# Mutating a minibinder against a Caenorhabditis SCP domain-containing protein

A valine on one of the target's helices lay at the centre of the site, met by three hydrophobic side chains of the starting binder. The target was an SCP domain-containing protein from Caenorhabditis, and the binder was a 64-residue pair of helices joined by a loop.

Target sequence: MMKLVLVGLLLVHSTYGIHKKQTIGRETCLEVINHVRANYAKEHGIANMNELGYDKKLEEKVENLLRNYDGCPQPSIISQNRFDTFLDMENGEKSDLIKFISGSGSSMMACVQSVCSKTGKPVFSIITDVNSTPAIKGSPGAKCPSNRIAGYKGLCAQKTGHKGYARKIGVFGGVGRVIEGWFD

Starting binder sequence: MTLEELEELEKELIKELEELLKKIAESFSDKEGQEVFVRFIKRVFEIIKEELKELIKEAEKKEQ

Computed backbone of the complex, before any changes:
């Protein structure tokens, strides 16, 4: 079924409306989403919440979707090819926000900040891979998948050799929570 | 979780939000982009905080 709508007819100038993101924006977006996922896992007793990694290649998928809406999408989750993309996330429904942040089995993400050409206002969108692994009740990090290890804030981190953001937040956090699985 | 543990988690959540907002204020040069991201973060933290308040209410009932 096609998700094309009349809005797509405005594609002629949409490429200029896609604003590239700063490198700092990527790291901060990743950190925020992983913090939110960690707090959600603590609150709901989720033992297998994965720490997300950043995959810059996923940004192009978001940009392509935004072009279908001329950079001005309605807030929505678009599911395609085993990826969920939350367009205009700031303005999304509460239930969609919860669904998006609580996907325990997801492993990678990207963030895109763009500009709606109609309003000149920024649009913030996030993509994650889809994994149907159900949440497992228990202490955060207690039941990580076998290819992962309990790490920062009880998220299931990728094992050595894979890039994660897994850096200290000692000054930021103020408490010794940074040391779970921490090692150098 | 006990009522005490839930109340401590709420304090941690508020503290973490404040620290993230400081990092964002120091890291972004694009003010409009910064403001969108700040509104997004505040909204997500508010959702988690609302869920915590419901859990706290339930824990208070149990302690009666």
């Amino acid at each position: 079924m096609m998700k094309l709508v009349l809005v797509g007819l405005l594609l002629v100038h949409s490429t200029y409306g896609i604003h590239k993101k700063q490198t700092i924006g990527r790291e901060t977006c990743l950190e925020v989403i992983n913090h939110v996922r960690a707090n959600y896992a603590k609150e709901h007793g989720i033992a297998n919440m994965n720490e997300l990694g950043y995959d810059k290649k996923l940004e192009e998928k978001v940009e392509n979707l935004l072009r279908n809406y001329d950079g001005c999408p309605q807030p929505s989750i678009i599911s395609q090819n085993r990826f969920d993309t939350f367009l205009d996330m700031e303005n999304g429904e509460k239930s969609d926000l919860i669904k998006f942040i609580s996907g325990s089995g997801s492993s990678m993400m990207a963030c895109v900040q763009s500009v709606c050409s109609k309003t000149g206002k920024p649009v913030f969108s996030i993509i994650t891979d889809v994994n149907s692994t159900p949440a497992i009740k228990g202490s955060p990090g207690a039941k990580c998948p076998s290819n992962r290890i309990a790490g920062y804030k009880g998220l299931c981190a990728q094992k050595t050799g894979h890039k994660g953001y897994a850096r200290k937040i000692g000054v930021f956090g103020g408490v010794g929570r940074v040391i779970e699985g921490w090692f150098d | 979780m006990t009522l005490e543990e839930l109340e401590e988690l709420e304090k941690e959540l508020i503290k973490e939000l404040e620290e993230l907002l400081k990092k964002i204020a120091e890291s972004f040069s694009d003010k409009e982009g910064q403001e969108v991201f700040v509104r997004f973060i505040k909204r997500v933290f508010e959702i988690i905080k609302e869920e915590l308040k419901e859990l706290i209410k339930e824990a208070e009932k149990k302690e009666q």

All structures and binding effects here were inferred by computation, not observed. Each round mutated the reference, meaning the best design so far, and was judged against it.

## Round 1: I47L/I48W

There was reason to expect much weaker binding from I47L/I48W. On binder helix 2, I47 had rested against target K94, L97 and I98, and I48 against target V36. The mutant could not be placed reliably on the target. Tryptophan may have been too bulky, but its effect was not separated from that of I47L.

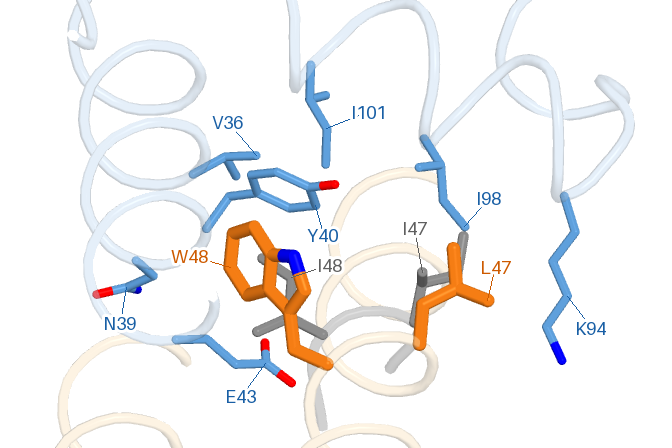
I47L/I48W near target V36, Y40, K94 and I98, with old side chains gray, new ones orange and target residues blue. Only one of the repeated predictions is pictured each time, with dashes for its possible hydrogen bonds; only those that persist from model to model count as bonds in the text.

## Round 2: F28Y/L52Q

F28Y/L52Q seemed to hurt predicted binding. Binder F28, in the loop, had grazed target G25 and Q113, while L52 on helix 2 had touched target E43 and made a backbone hydrogen bond to it. Both replacements added polarity, but no dependable complex emerged to show which mattered.

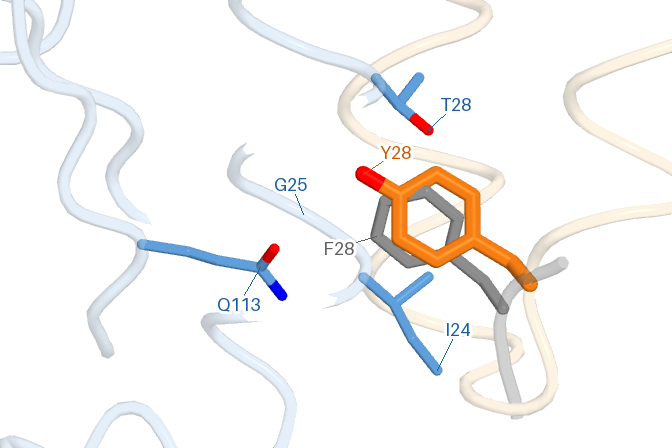
F28Y with target I24, G25, T28 and Q113.

## Round 3: E16R

The E16R variant was predicted to associate less readily than the reference. This helix 1 position kept its hydrogen bond to target N39, but traded a salt bridge with target K153 for a positive charge near both K153 and K42. Repulsion was the likely cause, although binder L52 also lost its backbone hydrogen bond.

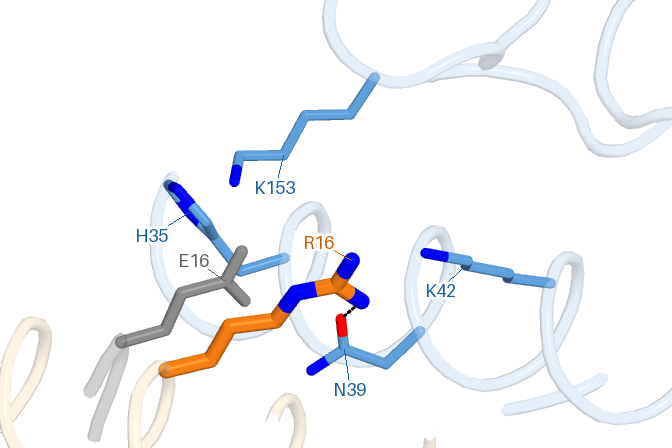
E16R with target H35, N39, K42 and K153.

## Round 4: I48L

I48L was expected to strengthen binding. Where isoleucine had touched target V36, leucine lay against target Y40 and E43. Branching one carbon farther from the backbone probably helped it reach that surface, and leucine also suits helices well. The L52 backbone hydrogen bond was lost here too, so it appeared dispensable. I48L was carried forward.

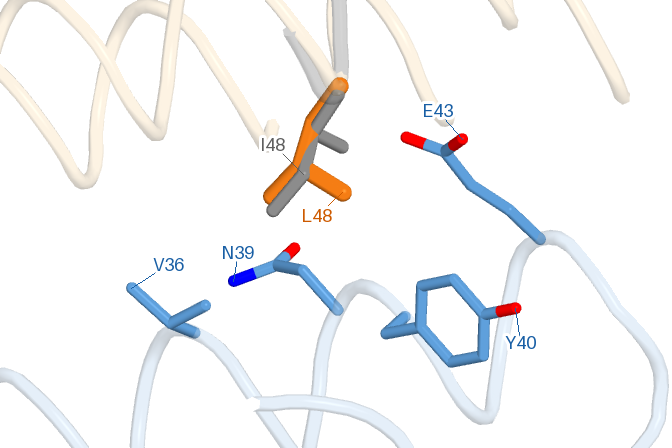
I48L with target V36, N39, Y40 and E43.

## Round 5: V44I/E50P

V44I/E50P appeared to hurt modelled binding severely. On helix 2, V44 had contacted target V36, and E50 had formed a salt bridge with target K94. No trustworthy bound structure was obtained. Proline removes the charge and tends to break helices, making it the likelier cause, though neither mutation was tried alone.

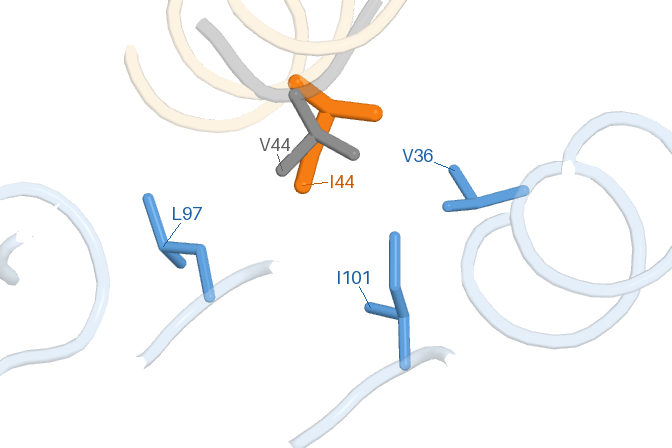
V44I with target V36, L97 and I101.

## Round 6: F28T

The F28T variant was computed to associate about as readily as the reference, which was retained. Binder F28 had by now settled against target I24, whereas threonine found no lasting partner. Elsewhere, the binder gained packing on target T28 and F124, while its F40 left target E90. The loop's aromatic contact apparently contributed little.

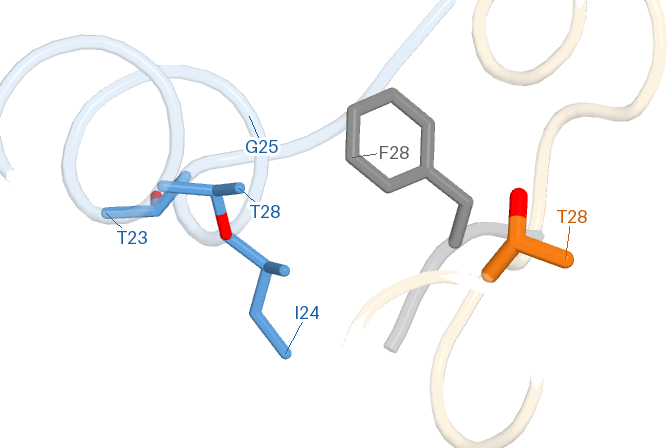
F28T with target T23, I24, G25 and T28.

## Round 7: I47V/L48M

There was reason to expect weaker binding from I47V/L48M. The shorter valine kept target K94 and I98 but lost L97. Methionine kept target Y40 and E43 and added V36 and N39. Poorer filling at position 47, or the cost of ordering a flexible methionine, could have outweighed the extra contacts.

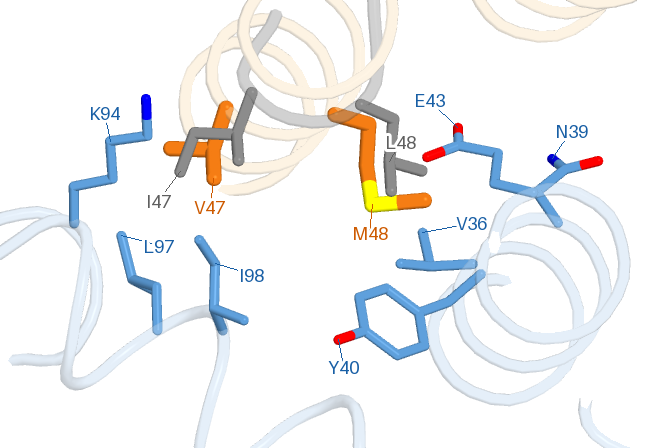
I47V/L48M with target V36, N39, Y40, E43, K94, L97 and I98.

## Round 8: I24Y/F37Y

In the prediction, I24Y/F37Y seemed to impair binding. Binder I24, on helix 1, had only brushed target T28 and V32; tyrosine leaned on T28 and hydrogen-bonded to target E31. On helix 2, F37 had nestled among target T28, C29, V32 and F124. Y37 lost T28 and V32, reaching target I24 and the G25 backbone instead. The new hydrogen bonds may not have repaid the burial of hydroxyls and the disturbed packing.

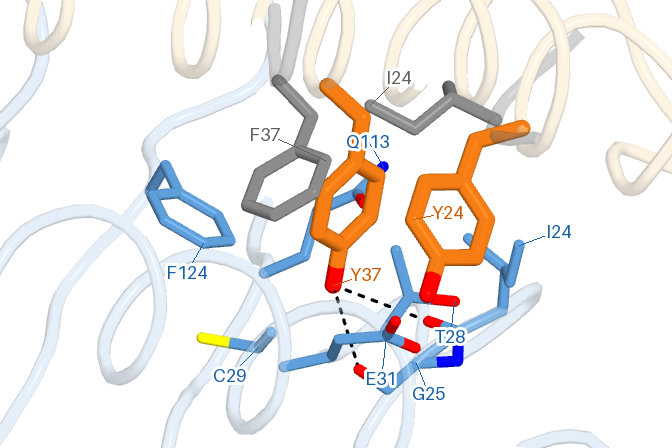
I24Y/F37Y with target I24, G25, T28, C29, E31 and F124.

## Round 9: K23R

The K23R variant was modelled as associating about as readily as the reference and was not kept. On helix 1, both lysine and arginine lay against target E31 and formed a salt bridge with it, suggesting that either long, positive side chain would serve.

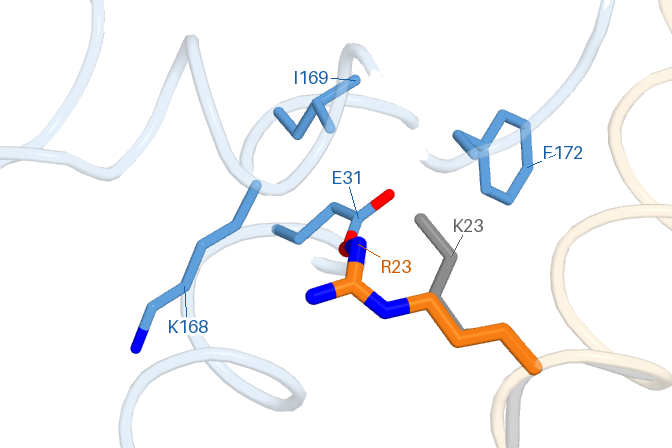
K23R with target E31, K168, I169 and F172.

## Round 10: I47K/L48Y

Far weaker binding was expected from I47K/L48Y. The reference had used I47 to cover target K94, L97 and I98, and L48 to cover target Y40 and E43. The mutant's placement was too uncertain to read contacts. Lysine would have brought charge onto a hydrophobic patch beside another lysine, and tyrosine might have crowded the interface.

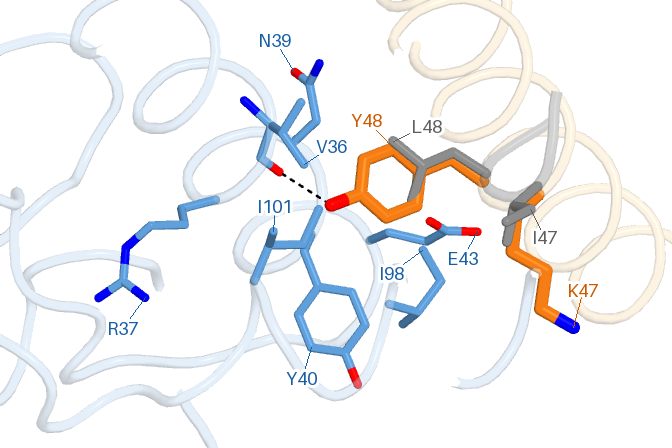
I47K/L48Y with target V36, Y40, E43, I98 and I101.

## Round 11: E19F

E19F seemed to help predicted binding. Binder E19, on helix 1, had made no stable contact, but phenylalanine settled against target H35, plausibly extending the interface by pairing two rings. Nearby, binder I24 gained target V32 and binder S27 gained target T28, although binder F40 lost target F124. E19F joined I48L in the reference.

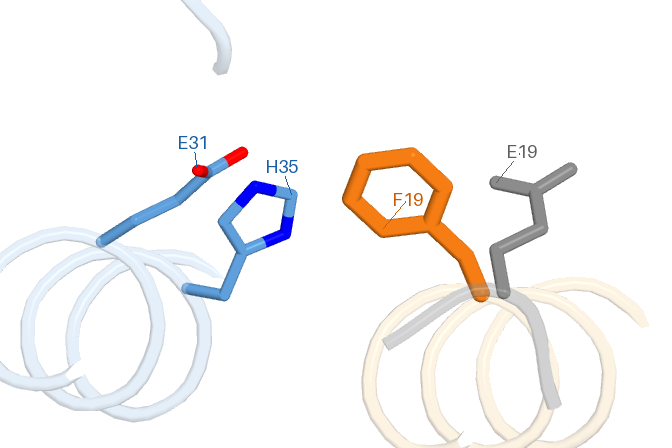
E19F with target E31 and H35.

## Round 12: F19K/V44W

The F19K/V44W variant was predicted to associate less readily than the reference. Lysine gave up the contact with target H35. Tryptophan retained valine's partner, target V36, and extended to target Y40, L97, I98 and I101. Losing the ring contact was a plausible cause given round 11, but strain from the bulky tryptophan could not be excluded.

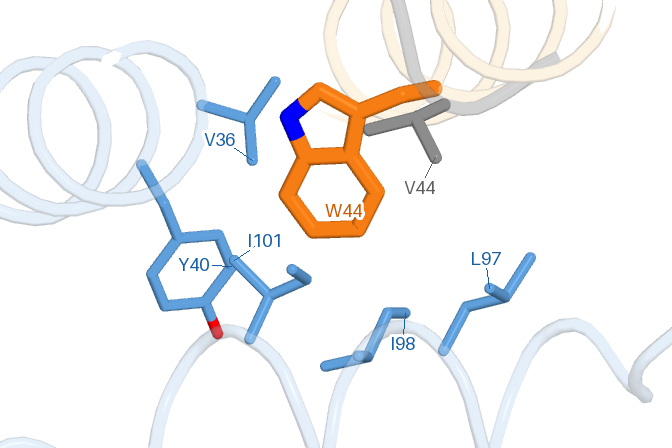
V44W with target V36, Y40, L97, I98 and I101.

## Round 13: L55F

L55F was expected to leave binding about unchanged, and the reference stood. Near the end of helix 2, leucine had scarcely reached target E43, while phenylalanine covered both E43 and H44. Packing at this polar edge was perhaps worth little alone.

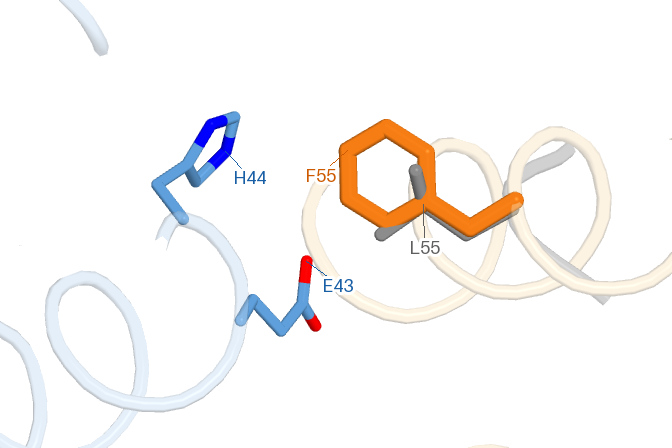
L55F with target E43 and H44.

## Round 14: E16D/L55F

E16D/L55F appeared to help computed binding. In the reference, E16 had a hydrogen bond to target H35 and a salt bridge with target K153. The shorter aspartate kept both, packed against H35 and added a hydrogen bond to target N39. F55 again met target E43 and H44. Since L55F alone had been neutral, the gain probably came from E16D, by itself or in cooperation with F55. Both were carried forward.

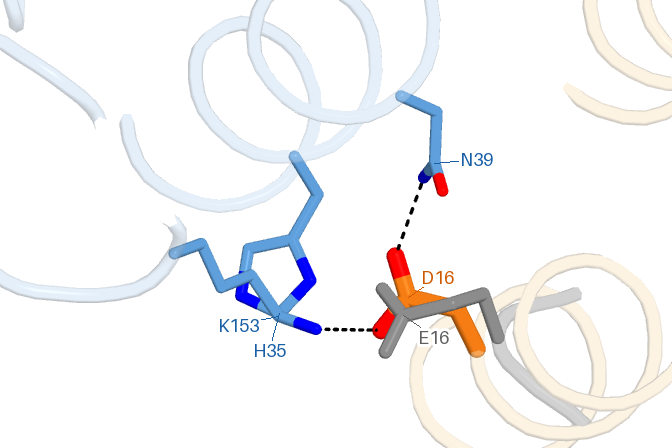
E16D with target H35, N39 and K153.

## Round 15: F45Y

The F45Y variant was predicted to associate about as readily as the reference and was not adopted. On helix 2, the ring stayed against target V36, and the new hydroxyl bonded to target N39. That bond may simply have replaced bonds to water.

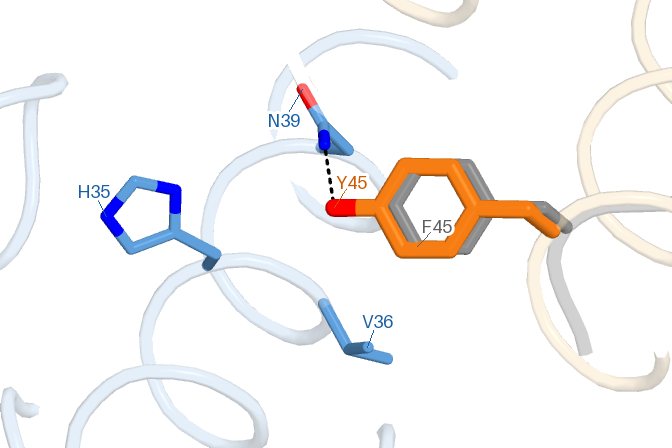
F45Y with target H35, V36 and N39.

## The final design

The best design was the round 14 reference, E16D/E19F/I48L/L55F. It was predicted to bind far better than the start, with a confidently modelled interface.

Final binder sequence: MTLEELEELEKELIKDLEFLLKKIAESFSDKEGQEVFVRFIKRVFEILKEELKEFIKEAEKKEQ

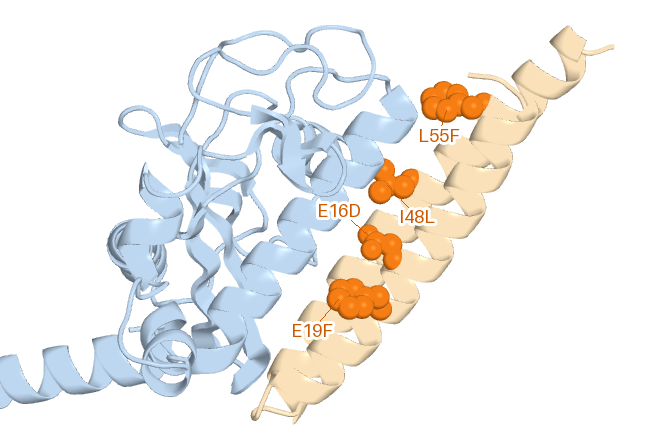
The final complex, with the target pale blue, the binder pale orange and the E16D/E19F/I48L/L55F side chains as orange spheres.

## What the predictions favored

The predictions favored a hydrophobic core over target V32, I33, V36 and L97, supplied by binder L20, I24, F37, F40, I41, V44 and F45. Beside it, they favored leucine at 48 against target Y40 and E43, with isoleucine retained at 47 against target K94 and I98.

On helix 1, they favored an aromatic ring at 19 against target H35 and an acid at 16 facing target K153, best as aspartate in the presence of F55. Lysine and arginine served equally at 23, opposite target E31. Binder E12, R39 and R43 made polar contacts with target K42, E90 and G92 but were never varied, while positions 28, 45 and 55 tolerated the single mutations tried.

The clearest thing to avoid was positive charge at 16. Evidence from paired mutations also argued, less directly, against proline within helix 2, charge at 47, large aromatics at 48 and tyrosines at 24 and 37. Extra contacts alone did not guarantee better predicted binding.